# Designing an antibody Fv against the RGS domain of GRK4

The binder covers a mostly helical surface on the RGS domain of human G protein-coupled receptor kinase 4 (GRK4), where acidic side chains lie among prolines and hydrophobic patches. All structures and binding effects described here come from computation, and none is an experimental measurement.

Target sequence: DYSSLCDKQPIGRRLFRQFCDTKPTLKRHIEFLDAVAEYEVADDEDRSDCGLSILDRFFNDKLAAPLPEIPPDVVTECRLGLKEENPSKKAFEECTRVAHNYLRGEPFEEYQESSYFSQFL

Starting Fv: VH: QVQLVQSGAEVKKPGASVKVSCKASGYTFTNYTIHWVRQAPGQGLEWMGRIIINYDGAKYAPRLQDRVTMTRDTSTSTVYMELSSLRSEDTAVYYCARDYERTVMAYWGQGTTVTVSS VL: DVVMTQSPLSLPVTLGQPASISCKSSQSLLLFSVLAEFHWFQQRPGQSPRRLIYKVSNRDSGVPDRFSGSGSGTDFTLKISRVEAEDVGVYYCMQAVQPPYTFGQGTRLEIK

In silico complex, binder last:
């Protein structure tokens, strides 16, 4: 499945990322997920600044929104969590869940039909 | 062109359920959230909830959460709103509306009149 | 819940004259975003609502430039510089900062 083939297994993860790199919107989703992974391991004193950087890079109000499937209320809950005194490592959890569900759909189907996936098999 | 076409008018008795459909076209169905808003006769607008299509995730207004269910069928590009245990105060026009570019309710369906009468 | 309060609720206006509609939120919308998820909708008689202004001040496509939005925090305003006959209808403000999303009561604009 998507989780096993694209996220957890090192070779599958790399090949899926190479596939996504060929498509600008998919590339931005991968960049977001990787940035959140870095946020989750950041030291407590750096976590707030790291999270605010993610908000600026991906959820800025500019018209070229890279993650359109993530609705405003999910982003707002994330902003609120980041303004707390000690932001949770899980502040982006709902955002990443939505992003993964997006990638699990048509993008993953296209990937399974691509030359990148046949290399994995 | 983005279109949201809703199912036809319904007449129901108190205690019944109603399921309104909203068929989307002109865009990639899974990319944008759909909201449901209702308007009782002569009254204002009330947000009922929204569904994130690619995630099948729904969030409902607290006033309605025990009675409303929102689902989707990606094979037909259709969202459904079901309201159970109908009361006369549920008489309203029900609208679906789609987000655009992280801003809510940019495109609206034509509305579905639901009448609850004994 | 965030309560949105519009005034006036009824707004008779002479054709060609300006109109102004106020909307106040029960809590600051700035705490959630610099560009607040605060929008204005128009509903003409017998029609579905139509979004006019998104994120406080941005006109949607096809909306005449006689419509403008402004405000911040808790106080927001929709202005029509010169009212035309086609502007008759009900205007709603709405916050989409946090669920439940909430609308104002509506302002019915009529021509005197």
């Amino acid at each position: 499945d998507y989780s096993s083939l694209c996220d957890k297994q090192p070779i599958g993860r790399r090949l899926f990322r190479q596939f996504c790199d060929t498509k600008p919107t998919l590339k931005r989703h991968i960049e977001f997920l990787d940035a959140v992974a870095e946020y989750e391991v950041a030291d407590d004193e750096d976590r707030s600044d790291c999270g605010l950087s993610i908000l600026d890079r991906f959820f800025n109000d500019k018209l070229a929104a890279p993650l359109p499937e993530i609705p405003p209320d999910v982003v707002t809950e994330c902003r609120l969590g980041l303004k707390e005194e000690n932001p949770s490592k899980k502040a982006f959890e709902e955002c990443t869940r939505v992003a993964h569900n997006y990638l699990r759909g048509e993008p993953f189907e296209e990937y399974q039909e691509s030359s990148y996936f046949s290399q994995f098999l | 062109q983005v279109q949201l076409v809703q199912s036809g008018a319904e007449v129901k008795k108190p205690g019944a359920s109603v399921k309104v459909s909203c068929k989307a076209s002109g865009y990639t169905f899974t990319n944008y959230t759909i909201h449901w808003v209702r308007q009782a006769p002569g009254q204002g607008l009330e947000w009922m909830g929204r569904i994130i299509i690619n995630y099948d995730g729904a969030k409902y207004a607290p006033r309605l959460q025990d009675r409303v269910t929102m689902t989707r069928d990606t094979s037909t590009s259709t969202v459904y709103m079901e309201l159970s245990s109908l009361r006369s105060e549920d008489t309203a026009v029900y609208y679906c509306a789609r987000d655009y570019e992280r801003t809510v309710m940019a495109y609206w369906g034509q509305g579905t009149t639901v009448t609850v009468s004994s | 819940d965030v309560v949105m309060t519009q005034s006036p609720l009824s707004l008779p206006v002479t054709l060609g004259q300006p109109a102004s509609i106020s909307c106040k939120s029960s809590q600051s919308l700035l705490l959630f975003s610099v560009l607040a998820e605060f929008h204005w909708f128009q509903q003409r008689p017998g029609q579905s609502p139509r979004r006019l202004i998104y994120k406080v001040s941005n006109r949607d496509s096809g909306v005449p430039d006689r419509f403008s939005g402004s405000g911040s925090g808790t106080d927001f305003t929709l202005k029509i510089s010169r009212v035309e006959a086609e502007d008759v209808g009900v205007y709603y403000c709405m916050q989409a900062v946090q669920p439940p999303y909430t609308f104002g009561q509506g302002t019915r604009l009529e021509i005197k």

Numbering is sequential along each chain. Binder residues carry VH or VL, and unlabelled residues belong to the target.

In the starting model, D73 forms salt bridges with VH R50 and VH K59 and a hydrogen bond with VL Y101. Nearby, VH I52 and VH V104 cover P71 and P72. VH Y55 lies along the helix bearing E94 and V98, while VL F32 meets T76 and L80.

## Round 1: VL V97L

VL V97, in CDR-L3, hydrogen-bonds to T76 through its backbone. Leucine gives a slight predicted gain and becomes the running best. It rests against T76, and VL L31 now meets L80, suggesting better nonpolar coverage of this helix.

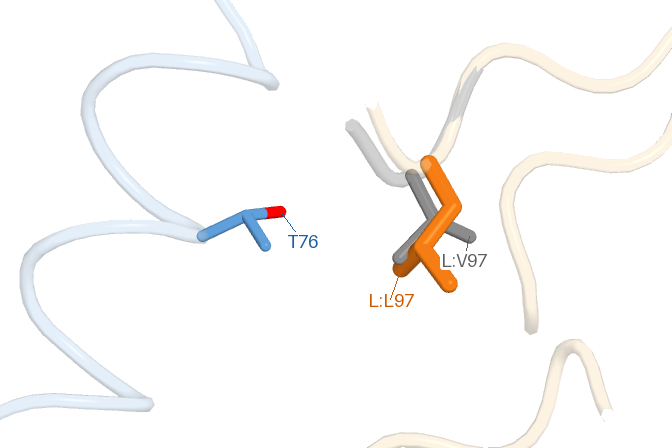
VL V97L beside T76, with the old side chain gray, the new one orange and target residues blue. Here and below, any dashes link polar atoms that lie close in one sampled model; the text follows the consensus of the predictions, so the two can differ.

## Round 2: VL L35Y and VL Y101D

VL L35 in CDR-L1 touches D61, and VL Y101 in CDR-L3 hydrogen-bonds to D73. The pair brings a large predicted loss. No reliable complex emerges, though a carboxylate placed near D73 would plausibly replace a hydrogen bond with repulsion.

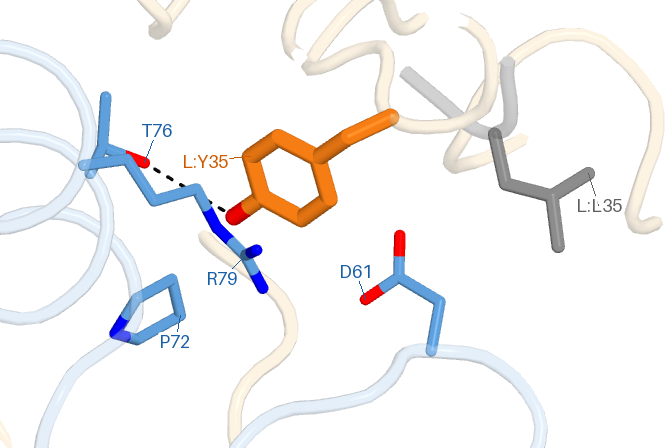
VL L35Y with D61, P72, T76 and R79.

## Round 3: VH R102Y and VL F32Q

VH R102 in CDR-H3 contacts F59 and A65 and hydrogen-bonds to the N60 backbone. VL F32 in CDR-L1 now lies against R79 and K83. The calculation disfavors these substitutions.

The tyrosine bonds to the L67 backbone instead, the glutamine shifts to L52, and VL L31 leaves L80. Removing a positive charge near acidic residues may be costly, but the two effects are not separated.

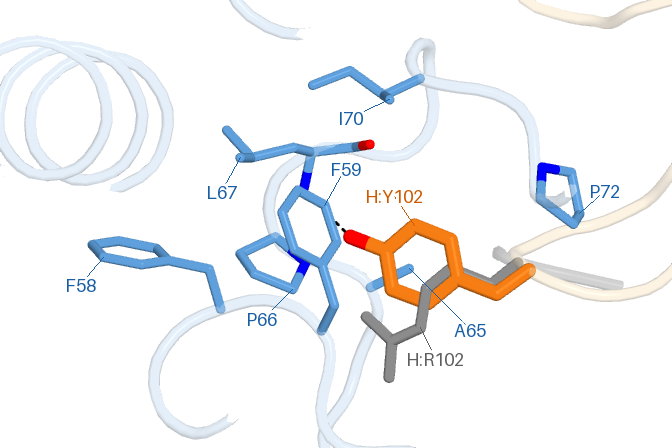
VH R102Y near F59, A65, P66 and L67.

## Round 4: VH I52W and VH R102L

VH I52 in CDR-H2 sits against P71 and V98, while VH R102 engages F59, N60 and A65. This combination is predicted to be strongly deleterious, and its bound position is uncertain. Tryptophan may be too bulky, and leucine cannot supply arginine's side-chain hydrogen bonds.

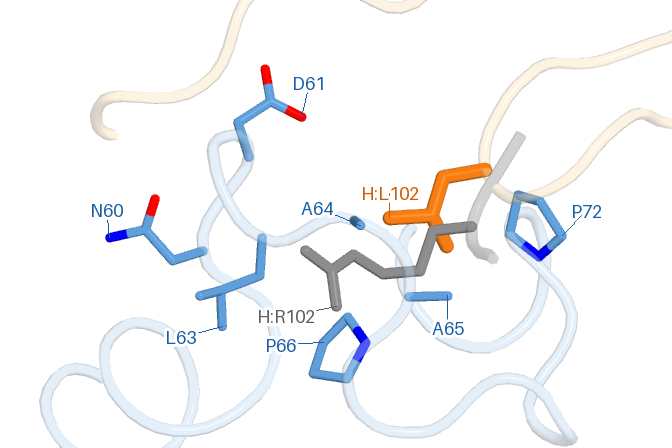
VH R102L near N60, D61, L63 and A65.

## Round 5: VL A36N

VL A36, in CDR-L1, has no consistent target contact. Asparagine is predicted to be neutral and is not kept. It hydrogen-bonds to D61, but the salt bridge from VH K59 to D73 disappears, perhaps offsetting that gain.

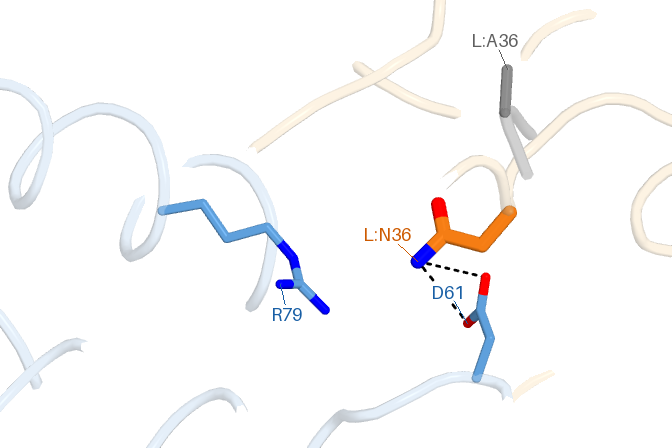
VL A36N with D61 and R79.

## Round 6: VL P99L

VL P99, in CDR-L3, rests against D73. The calculation shows no clear preference, so proline stays. Leucine touches the same residue, suggesting that either nonpolar side chain can serve.

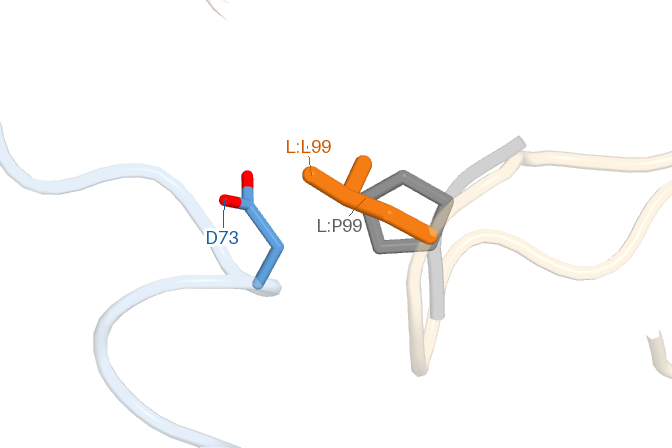
VL P99L beside D73.

## Round 7: VH Y55H

VH Y55, in CDR-H2, hydrogen-bonds to E94 and lies over R97 and V98. Predicted binding is essentially unchanged, and tyrosine remains. Histidine preserves these interactions and adds a hydrogen bond to N101, so a polar aromatic ring seems sufficient.

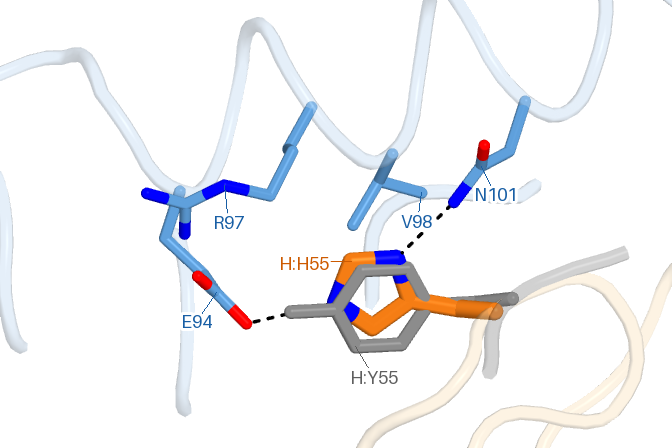
VH Y55H with E94, R97, V98 and N101.

## Round 8: VH N31V and VL L97K

VH N31 in CDR-H1 grazes P68, E69 and Y102, and VL L97 contacts T76. The pair is predicted to be neutral and is set aside. Valine meets P68, while lysine bonds to T76 through its backbone. Both positions appear tolerant, unless opposing effects cancel.

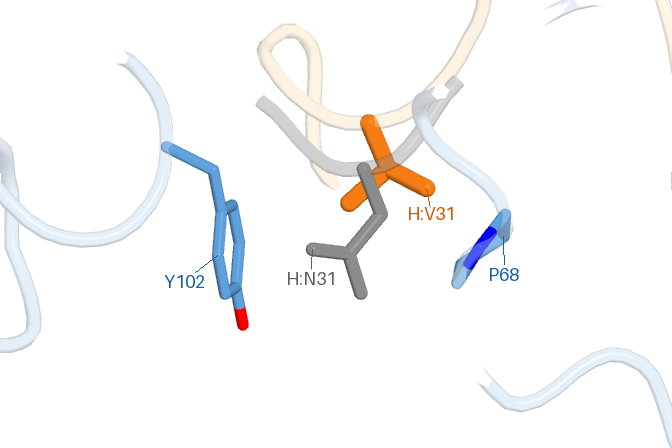
VH N31V with P68 and Y102.

## Round 9: VH N54Q

VH N54, in CDR-H2, lightly touches N101, Y102 and G105. Glutamine yields neither a predicted gain nor a loss, leaving the running best in place. The longer amide reaches E69 and Y102, but these contacts apparently add little.

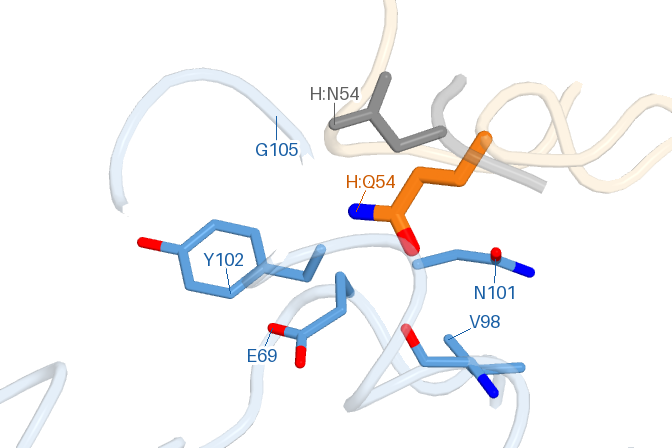
VH N54Q near E69, N101, Y102 and G105.

## Round 10: VH N31D and VH I52S

VH N31 skims P68, E69 and Y102, whereas VH I52 fits against P71 and V98. Together the substitutions are predicted to be deleterious. Aspartate finds no lasting partner, and serine only brushes P71. Lost hydrophobic packing is a likely cause, although negative charge near E69 could contribute.

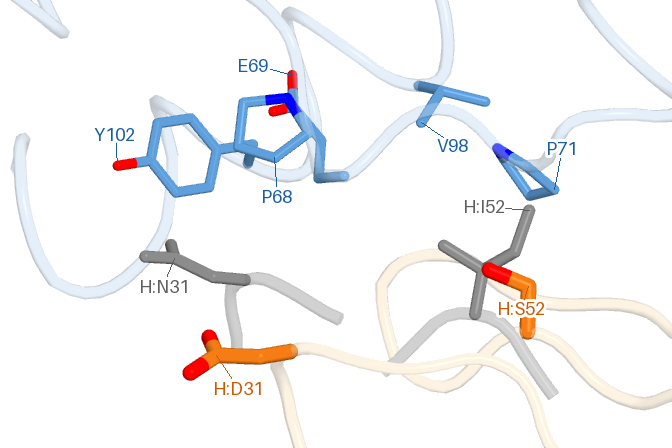
VH I52S and VH N31D with P68, E69, P71, V98 and Y102.

## Round 11: VL K55Y and VL L97D

VL K55 in CDR-L2 forms a salt bridge with D61, and VL L97 lies against T76. The predicted loss is large, with no dependable model of the complex. Both substitutions make the binder more negative, which probably suits this acidic surface poorly.

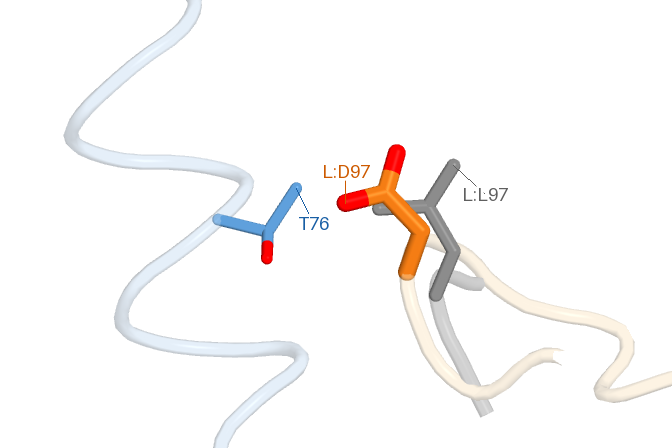
VL L97D beside T76.

## Round 12: VH T33S and VL E37Y

VH T33 in CDR-H1 makes marginal contact with E69 and P71, and VL E37 in CDR-L1 touches P72. The calculation slightly favors the pair, which joins VL V97L in the running best.

Serine grazes P71, and tyrosine skims T76 and R79. Such light contacts do not explain the gain, though removing a negative charge may help.

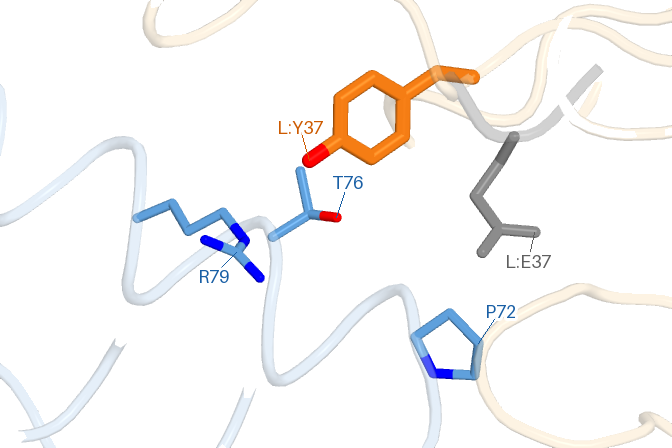
VL E37Y with P72, T76 and R79.

## Round 13: VH N31Y and VL F32Q

In the new running best, VH N31 brushes P68 and E69, while VL F32 contacts L52, R79 and K83. The predicted effect is neutral, and neither substitution is retained.

Tyrosine meets P68 and Y102 and forms a backbone-to-backbone hydrogen bond with E69. Glutamine leaves L52 but hydrogen-bonds to R79. These additions may compensate for the missing phenyl ring.

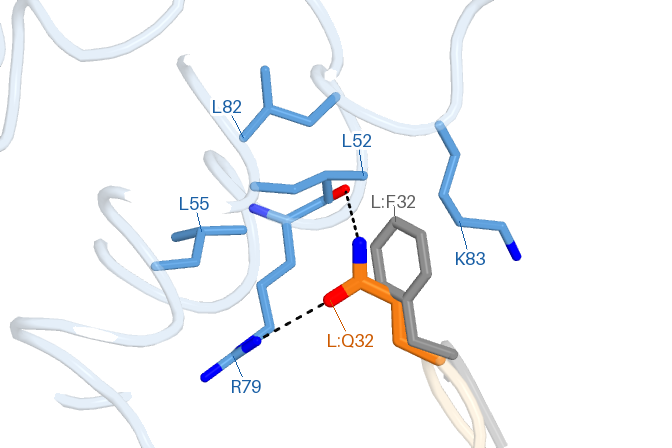
VL F32Q with L52, L55, R79, L82 and K83.

## Round 14: VH V104Q and VL A36N

VH V104 in CDR-H3 covers P72, and VL A36 just reaches D61. The result is a predicted loss. Glutamine only grazes P72 and D73, and asparagine holds no steady contact. Because VL A36N alone is neutral in round 5, weaker packing at P72 is the likelier cause, although the background differs.

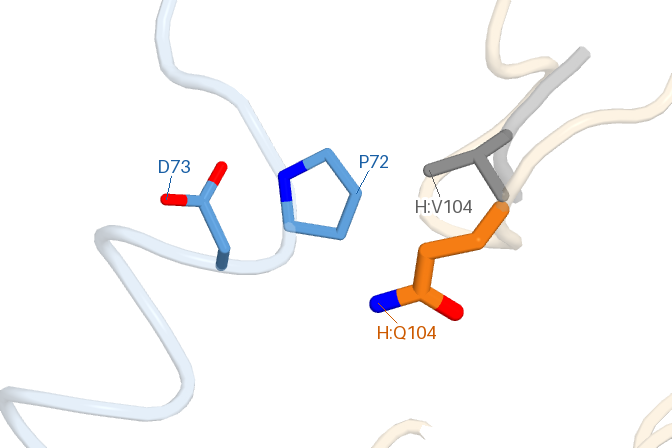
VH V104Q with P72 and D73.

## Round 15: VH N31K and VL L97I

VH N31 lies at the fringe of P68 and E69, and VL L97 now touches T76 only lightly. The pair is predicted to be beneficial and becomes the running best.

Contacts remain faint, with lysine near E69 and isoleucine near T76 and L80. Longer-range attraction to the acidic surface is a plausible explanation, but neither substitution can be credited alone.

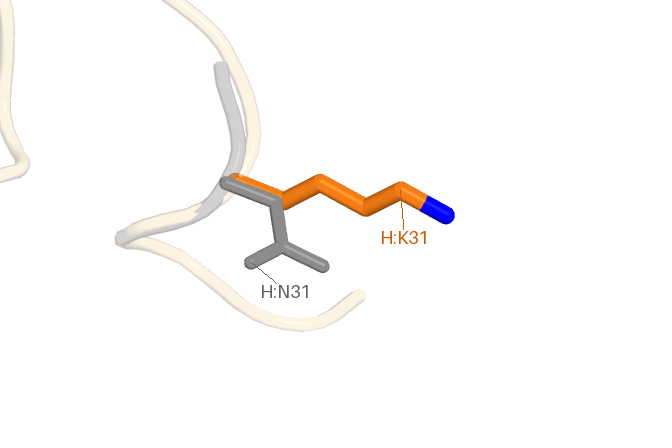
VH N31K, with the old binder superimposed on the new pose and no target residue close enough to draw.

## The final design

The best design overall comes from round 15 and carries VH N31K, VH T33S, VL E37Y and VL V97I. It shows a large predicted gain over the start, and its interface is modelled with moderate confidence.

Final Fv: VH: QVQLVQSGAEVKKPGASVKVSCKASGYTFTKYSIHWVRQAPGQGLEWMGRIIINYDGAKYAPRLQDRVTMTRDTSTSTVYMELSSLRSEDTAVYYCARDYERTVMAYWGQGTTVTVSS VL: DVVMTQSPLSLPVTLGQPASISCKSSQSLLLFSVLAYFHWFQQRPGQSPRRLIYKVSNRDSGVPDRFSGSGSGTDFTLKISRVEAEDVGVYYCMQAIQPPYTFGQGTRLEIK

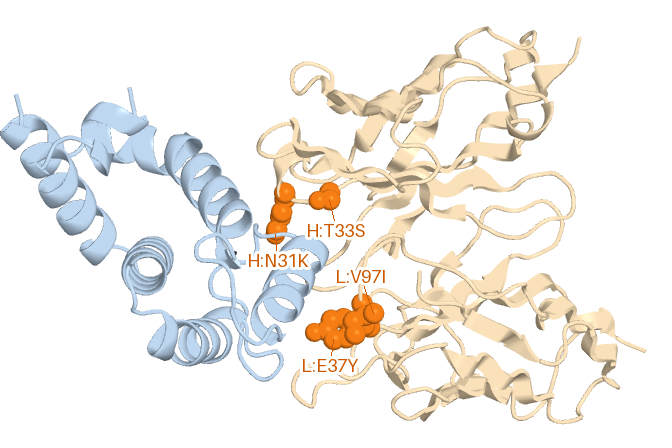
The final complex, with the target pale blue, the binder pale orange and side chains that differ from the start as orange spheres.

## What this target wants from a binder

The predictions favor positive and hydrogen-bonding side chains around a compact hydrophobic center. In the final model, VH R50 pairs with D73, VH K59 with E77, and VH R102 with D61 and the surrounding backbone, while aromatic VL Y101 rests against D73. Aliphatic VH I52 and VH V104 cover P71 and P72.

On one flank, a polar aromatic ring at VH 55 suits E94 and V98. On the other, VL L31, VL F32 and VL Y37 cover the helix around R79. The favored combinations also place lysine at VH 31, serine at VH 33 and leucine or isoleucine at VL 97.

The calculation disfavors combinations that introduce acidic residues, remove VH R102, greatly resize VH I52 or make VH V104 polar, although each warning rests on paired substitutions. Extra contacts at the rim do not by themselves ensure a predicted gain.